Engineer: The site on the putative catalytic core domain of the Embleya NTP pyrophosphohydrolase MazG mixes greasy helical surface with acidic side chains. How does a binder cover the first without stranding the second away from water?

The target sequence is: MDADTWAAIEQLRRWLDAHHHAAGDDPVPLRILKIMEEAGEVAAAYHGVLGANPRKGVTHTLDDVRLELCDVIATAAVALATLCPDPQAEFRRHLDHLVQRALPPNTPRP

The starting 80-residue minibinder is: QLFDDFDFKDSPYFEFIKAGYKIIIDYVKKYAKNPSSDKTIKQMLKSFKRFLSFVLPDDEDVDKIMAKLIKRVEEILKNR

Predicted starting complex, target first:
């Protein structure tokens, strides 16, 4: 995710802060819980692609699943931006760690 | 425990359900004395109910979990 994407995430975070009516309220617990809600929507959309409910049949497309995945990513990014002052650097360090962990130990590195 | 009655203990969603319940209860315990917290508590309950409805096949299980959660929240608020 590039700097322009993180700037858009910060705009969303500020919007949520401005529309949160409880002064002095901690926004973190709800922003964590929203990640769970969005993950449930991905699962429901994918079940809809498979036609998992025989009474309803196929109710969703893979386009729907992709949009719900975008919602999960954006919601998690907003939560991260709530918890740390430099979420871009935080995410980049952890992503680099995950890539390093997936590579064999003898893989050449710069 | 609240979830002992349910067959989904081996489900990947079971740990999320437990975590969501704890997030809500811990929030209510911490902010029960702040009257402005009522809006956030309602939003958390709504969000949690939506999650349950997406991942549990039986709406009766959703309703049962939500009833137990709401009762617990009301007990905490009454004792604040």
């Amino acid at each position: 995710m590039d700097a322009d994407t993180w700037a858009a995430i910060e705009q969303l975070r500020r919007w949520l802060d401005a529309h949160h009516h409880a002064a002095g309220d901690d926004p973190v617990p709800l922003r964590i819980l929203k990640i769970m809600e969005e993950a449930g929507e991905v699962a429901a959309a994918y079940h809809g692609v498979l036609g998992a409910n025989p009474r309803k049949g196929v109710t969703h497309t893979l386009d729907d699943v992709r949009l719900e995945l975008c919602d999960v990513i954006a919601t998690a990014a907003v939560a991260l931006a709530t918890l740390c002052p430099d979420p871009q650097a935080e995410f980049r360090r952890h992503l680099d760690h995950l890539v390093q962990r997936a590579l064999p130990p003898n893989t050449p590195r710069p | 425990q609240l979830f002992d009655d349910f067959d989904f203990k081996d489900s990947p969603y079971f740990e999320f359900i437990k975590a969501g319940y704890k997030i809500i209860i811990d929030y209510v315990k911490k902010y029960a004395k702040n009257p402005s917290s009522d809006k956030t508590i309602k939003q958390m309950l709504k969000s949690f109910k939506r999650f349950l409805s997406f991942v549990l096949p039986d709406d009766e299980d959703v309703d049962k979990i939500m009833a137990k959660l709401i009762k617990r929240v009301e007990e905490i608020l009454k004792n604040r």

Analyst: It starts with helices 1 and 2 against target Pro29, Leu30, Leu33 and Met36, with target Asp25 and Asp26 at one end and Glu37 and Glu41 toward the other. All structures and outcomes here are computed predictions, with no laboratory measurement behind them.

Engineer: Binder Ser47, in helix 2, touches target Leu33 and hydrogen-bonds to Glu37. What does S47A do to affinity?

Analyst: It lowers predicted affinity. Ala47 rests against target Glu37 but has no hydroxyl to offer, and the Leu33 contact goes too. The missing hydrogen bond is a likely cost.

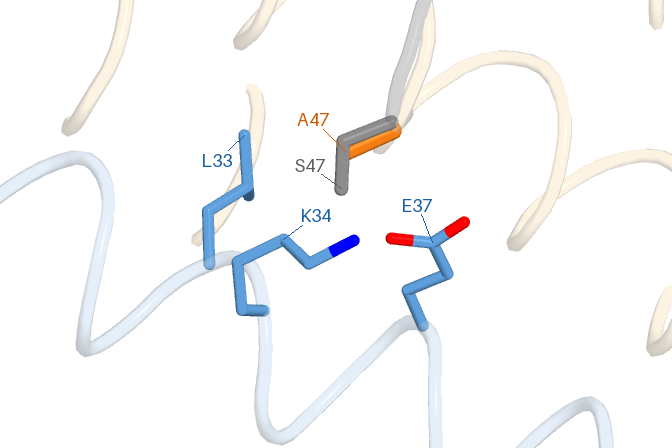
S47A beside target Leu33, Lys34 and Glu37, with the old side chain gray, the new one orange and target residues blue. Dashes in these pictures mark polar contacts in a single prediction; the text counts only contacts that most of the models share.

Engineer: Binder Met44, in helix 2, lies against target Pro29, Leu30 and Leu33. Is the M44W variant stronger or weaker than the parent sequence?

Analyst: Far weaker in the prediction, with no reliable bound arrangement. The rigid indole is probably too bulky for a space that flexible methionine fits.

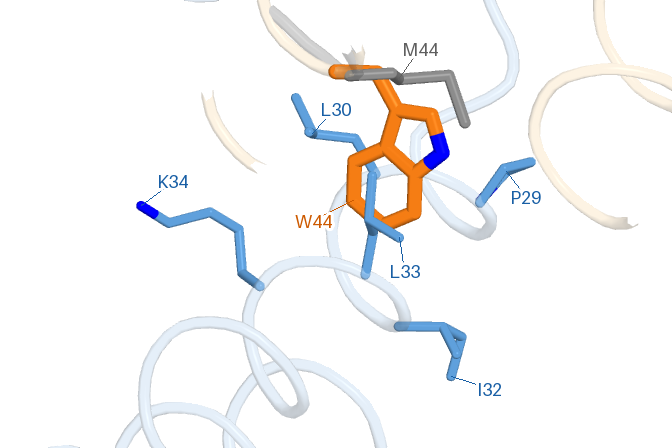
M44W laid onto the earlier design's pose, near target Pro29, Leu30 and Leu33.

Engineer: Does M44E with F51N damage binding? Beyond Met44's patch, binder Phe51 in helix 2 covers target Met36, Glu37 and Gly40.

Analyst: It does; predicted binding suffers greatly, and no dependable complex emerges. Polar groups presumably suit this greasy surface poorly, though the trial cannot divide the blame.

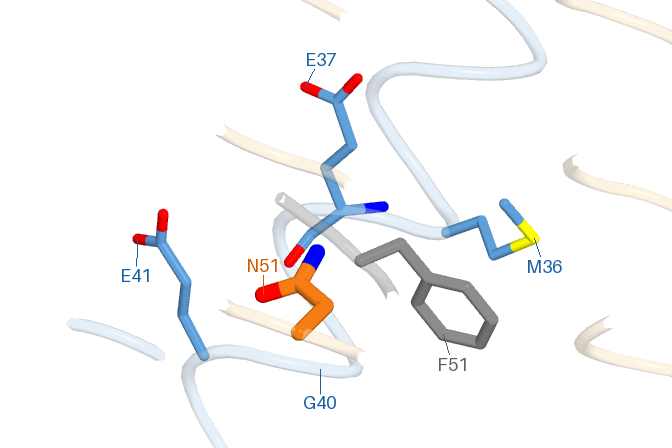
F51N with target Met36, Glu37, Gly40 and Glu41.

Engineer: Binder Phe54, late in helix 2, contacts target Gly40, Glu41 and Ala44. If the parent sequence acquires F54M, which way does binding move?

Analyst: Probably nowhere; the prediction stays flat, so Phe54 stays. Methionine reaches the same residues, suggesting the ring is dispensable, while binder Phe48 loses target Leu33.

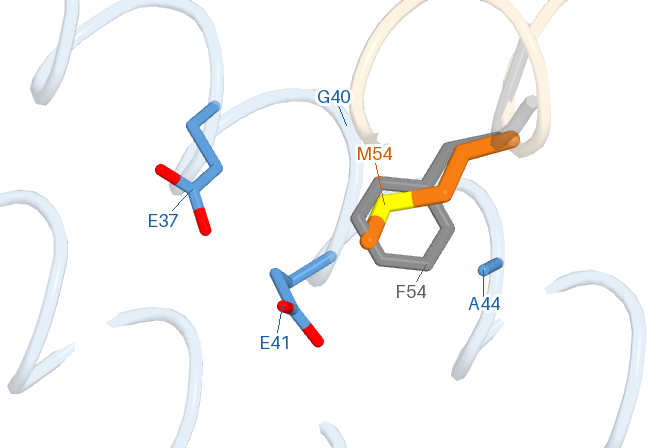
F54M with target Gly40, Glu41 and Ala44.

Engineer: Would F16P with F54G bind any differently? That removes the same ring, plus binder Phe16, which meets target Met36 from helix 1.

Analyst: Yes, more strongly as modelled, and the pair enters the parent sequence. Both new residues only graze the target, and binder Phe48 and Phe51 lose contacts. However, binder Ile23 gains target Leu33, while binder Tyr31 gains target Asp25 and a hydrogen bond to the Asp26 backbone. Shedding bulk may let helix 1 settle differently, but neither mutation can be credited alone.

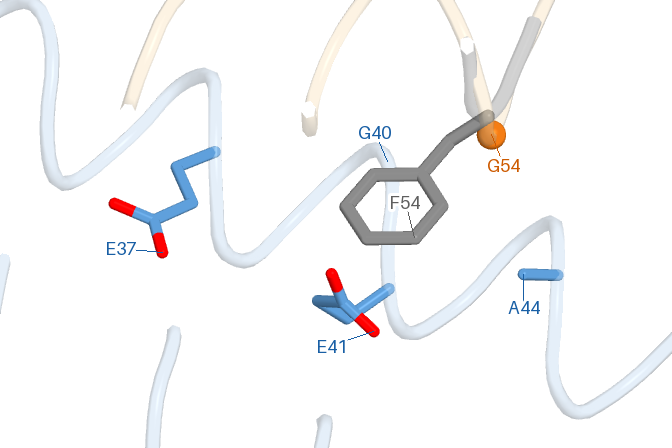
F54G with target Gly40, Glu41 and Ala44.

Engineer: In helix 2, binder Ser36 brushes target His21 and Ala23, and binder Val55 skims target Gly40. What does S36K with V55N do to affinity?

Analyst: Predicted affinity drops sharply, leaving the binder's placement uncertain. Such faint original contacts don't explain the loss.

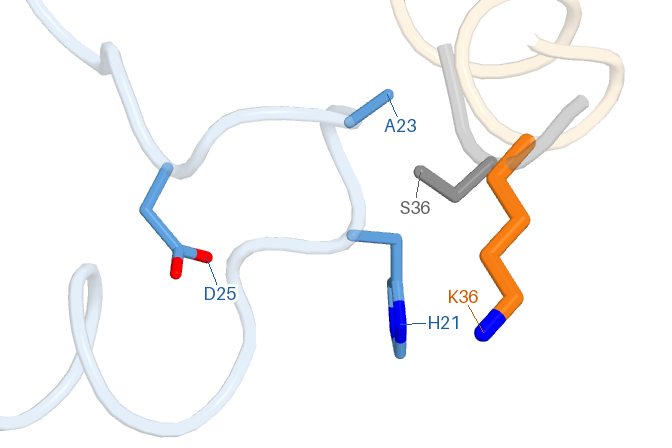
S36K with target His21, Ala23 and Asp25.

Engineer: Binder Ile23 in helix 1 touches target Pro29 and Leu33; binder Thr40 in helix 2 touches target His20 and Leu30. Is I23M with T40L stronger or weaker?

Analyst: Much weaker, by prediction. Both keep those partners, and Met23 adds target Ile32. Yet binder Tyr27 and Tyr31 lose their packing against target Asp25, and Tyr31 loses its backbone hydrogen bond. The changed shapes may nudge helix 1 off the acidic loop.

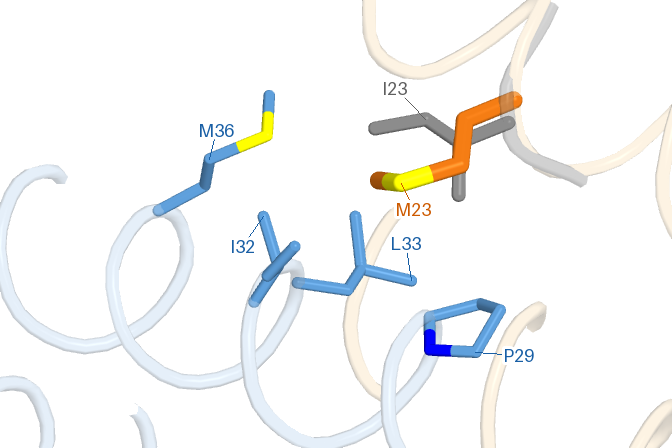
I23M with target Pro29, Ile32, Leu33 and Met36.

Engineer: Assess whether I23W alone, at that same contact with target Pro29 and Leu33, damages binding.

Analyst: It does; modelled binding suffers. Trp23 adds target Ile32 and a hydrogen bond to the Pro29 backbone, and binder Phe48 and Phe51 gain contacts. But the same acidic-loop interactions disappear again, suggesting they outweigh the added packing.

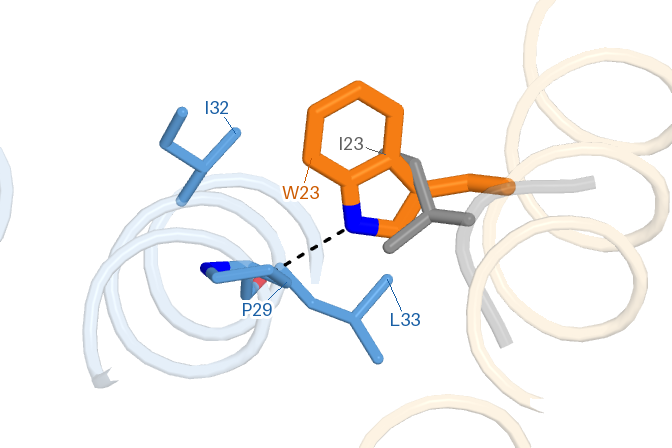
I23W with target Pro29, Ile32 and Leu33.

Engineer: Binder Tyr27, in helix 1, lies against target Asp25 and Pro29 and hydrogen-bonds to Asp25. Pro57, in a binder loop, has no lasting contact. Where would Y27F with P57Q move binding?

Analyst: Upward, the prediction says, and both are carried forward. Phe27 keeps the packing, and Gln57 touches and hydrogen-bonds to target His47. Target Asp25 gains a hydrogen bond from binder Thr40 while losing those from binder Tyr27 and Asn34, and binder Lys39 leaves target His21. The new His47 link may help, though its share isn't isolated.

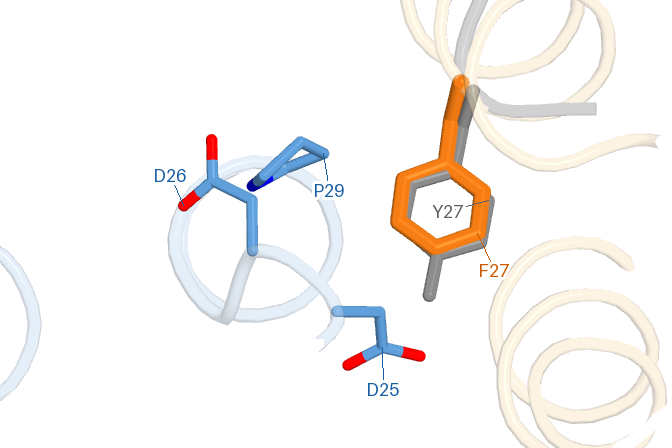
Y27F with target Asp25, Asp26 and Pro29.

Engineer: Binder Tyr13 in helix 1 and Ile70 in helix 3 make no persistent target contact. Would Y13F with I70E bind any differently?

Analyst: No, essentially no change is predicted, and the pair is not kept. Neither replacement engages the target, which probably explains it.

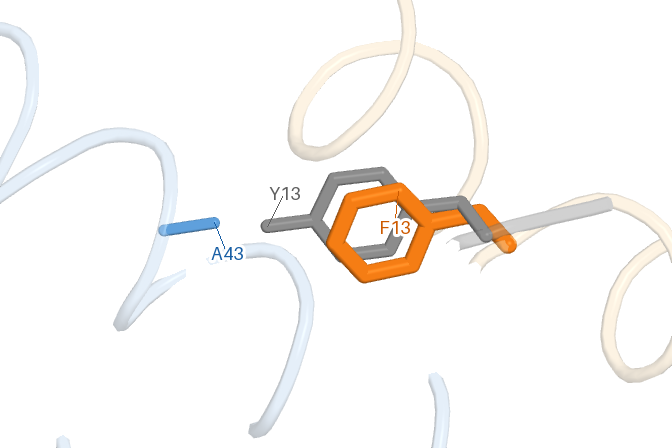
Y13F with target Ala43.

Engineer: Binder Tyr31 sits against target Asp25 and Asp26, bonding to the latter's backbone, while binder Ser47 bonds to target Glu37. What does Y31H with S47K do to affinity?

Analyst: It lowers computed affinity greatly. His31 scarcely reaches target Asp25. Lys47 touches target Leu30 and forms a salt bridge with Glu37, but also crowds target Lys34. Like-charge repulsion and the lost loop grip could both contribute.

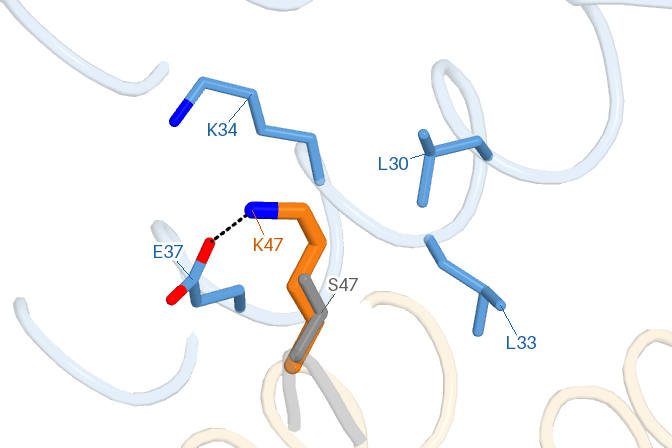
S47K with target Leu30, Leu33, Lys34 and Glu37.

Engineer: Binder Arg50, in helix 2, forms salt bridges with target Glu37 and Glu41. Is R50G stronger or weaker?

Analyst: Neither; it is predicted to be about on par, and Arg50 stays. Gly50 hardly meets target Glu37, while binder Ser47 gains target Leu33. Salt bridges often barely repay the cost of taking charges from water, which may apply here.

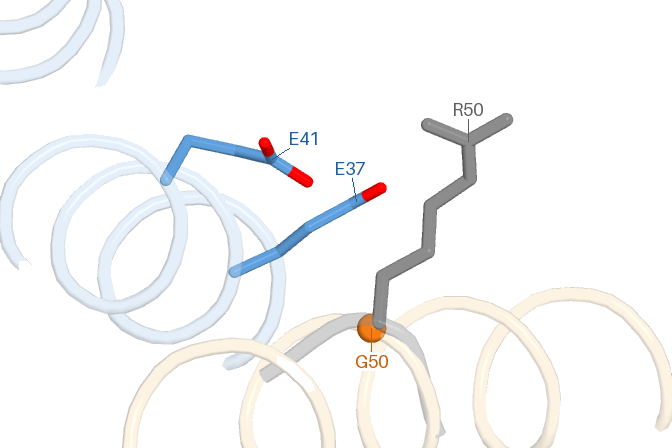
R50G with target Glu37 and Glu41.

Engineer: Binder Phe51 now rests on target Met36. Does F51R damage binding?

Analyst: It does, severely, in the prediction, and no trustworthy pose remains. Despite the acids nearby, this position seems to need a nonpolar partner for the methionine, consistent with the earlier loss involving F51N.

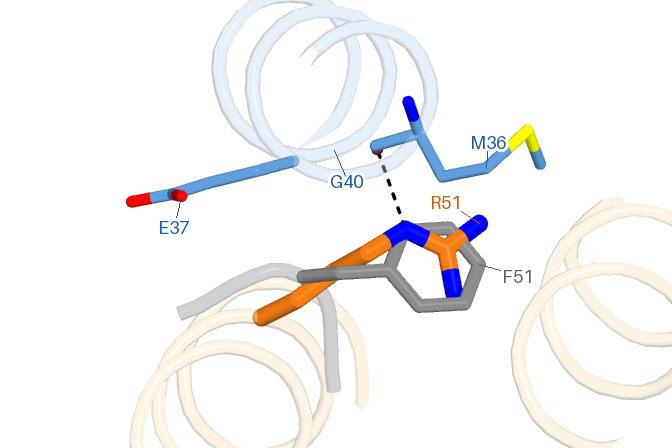
F51R with target Met36, Glu37 and Gly40.

Engineer: Binder Phe27 covers target Asp25 and Pro29, and binder Tyr31 holds target Asp25 and Asp26. With F27R and Y31R, which way would binding go?

Analyst: Steeply downward, as modelled. Arg27 makes a salt bridge with target Asp25 and bonds to the Asp26 backbone, but leaves Pro29, and Arg31 finds no stable partner. Target Leu33 trades binder Ile23 for Ser47 and Phe48. Opposite charge apparently cannot replace the rings' fit.

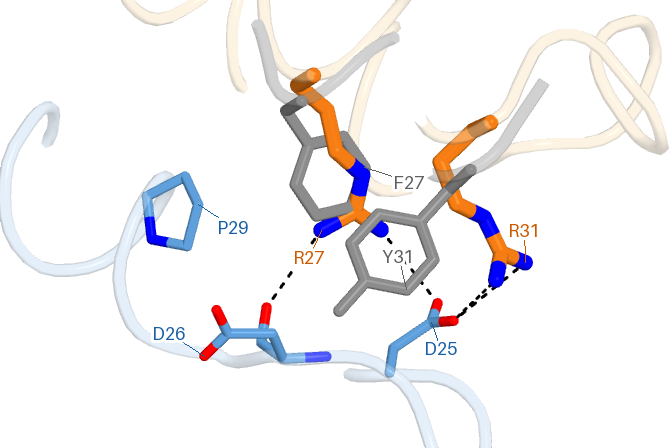
F27R and Y31R with target Asp25, Asp26 and Pro29.

Engineer: Binder Gly20, in helix 1, lightly touches target Leu33 and Met36. Would G20I, with Y31K at the acidic-loop contact, bind differently?

Analyst: Yes, far more weakly, by prediction. Ile20 nestles against both those residues and Lys31 pairs with target Asp25, but the Asp26 backbone bond is gone and binder Thr40 loses target Leu30. Losing tyrosine is a plausible cause, though Ile20 could contribute.

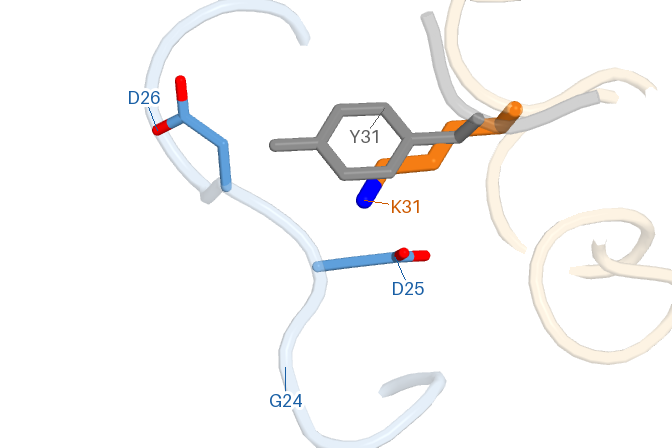
Y31K with target Gly24, Asp25 and Asp26.

Engineer: Binder Lys39, in helix 2, now has no regular target partner. What does K39E do to affinity?

Analyst: It raises predicted affinity and joins the parent sequence. Glu39 has no regular partner either, but binder Ser36 gains packing against target Ala23, and binder Thr40 against target His20 and Asp25. The effect looks indirect; glutamate near a helix's beginning can stabilize it.

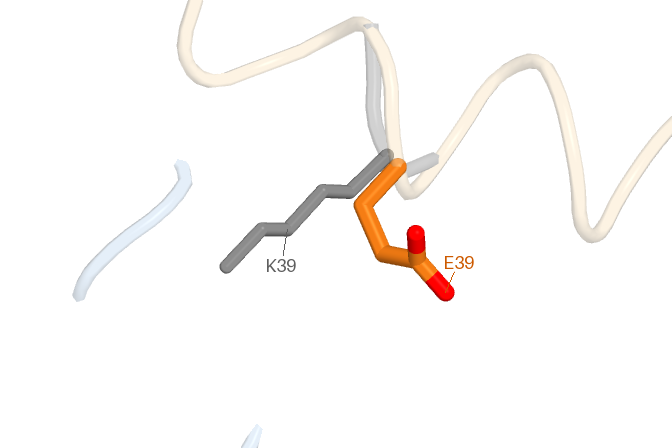
K39E, with no target residue close enough to be drawn.

Engineer: Binder Gln43, a turn further along, leans on target Leu30. Is Q43E stronger or weaker?

Analyst: Weaker, as computed. Glu43 keeps that contact and binder Glu39 gains target His21, but binder Ser36 and Thr40 lose packing against target Ala23 and Asp25, respectively. A charge beside leucine is probably costlier than a neutral amide.

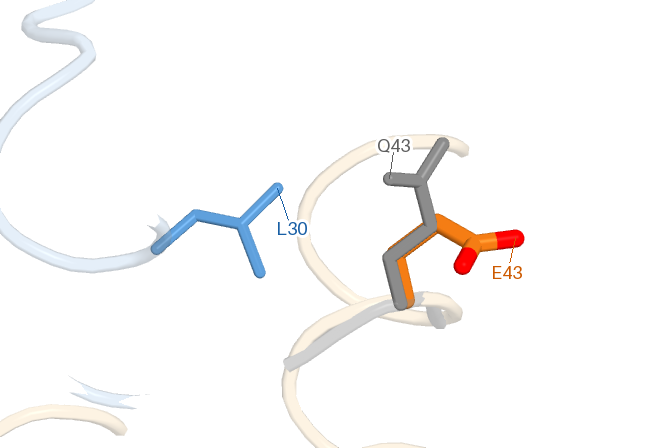
Q43E with target Leu30.

Engineer: Binder Tyr31 still touches target Asp25 and Asp26 and bonds to the Asp26 backbone. Assess whether Y31F damages binding.

Analyst: It does; predicted binding falls a long way. Phe31 keeps both packing contacts but loses the hydrogen bond, while binder Ser36 loses target Ala23 and binder Thr40 loses target His20. Only the hydroxyl is removed, so its bond likely anchors this end.

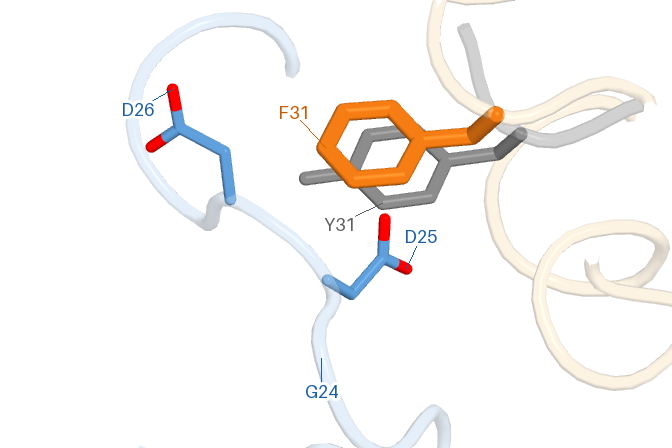
Y31F with target Gly24, Asp25 and Asp26.

Engineer: Which design comes out best overall?

Analyst: The one carrying F16P, Y27F, K39E, F54G and P57Q. It is predicted to bind far better than the start, with a confidently modelled interface.

Its sequence is: QLFDDFDFKDSPYFEPIKAGYKIIIDFVKKYAKNPSSDETIKQMLKSFKRFLSGVLQDDEDVDKIMAKLIKRVEEILKNR

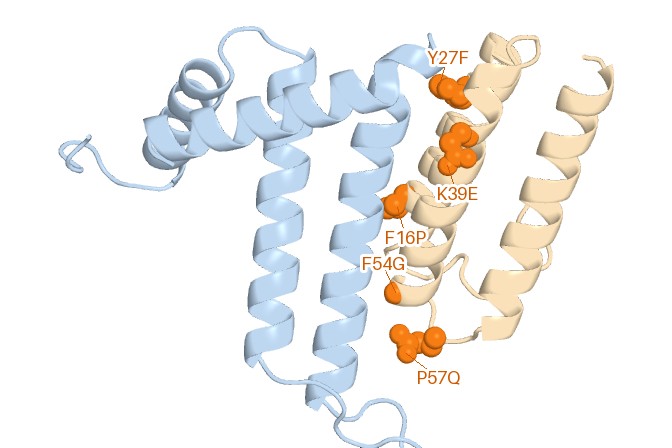
The whole final complex, with the target pale blue, the binder pale orange and side chains that differ from the start as orange spheres.

Engineer: What does this target want from a binder?

Analyst: The predictions favor a fitted nonpolar center: binder Ile23, Ile24 and Met44 over the target's Pro29, Leu30 and Leu33 patch, and binder Phe51 on target Met36. For the acids, they favor neutral hydrogen-bond donors, especially binder Tyr31 to the target Asp26 backbone, and binder Ser47 to target Glu37. Binder Ser37 and Thr40 bond to target Asp25 beside binder Phe27's ring.

They also favor glutamate at binder position 39 and neutral glutamine at 43. Binder Gln57, reaching target His47, and the small residues at binder positions 16 and 54 have support only from paired mutations, while Arg50 appears dispensable. The predictions argue against tryptophan at binder positions 23 or 44, charge in the greasy center, and trading Tyr31's hydrogen bond for extra packing or a salt bridge.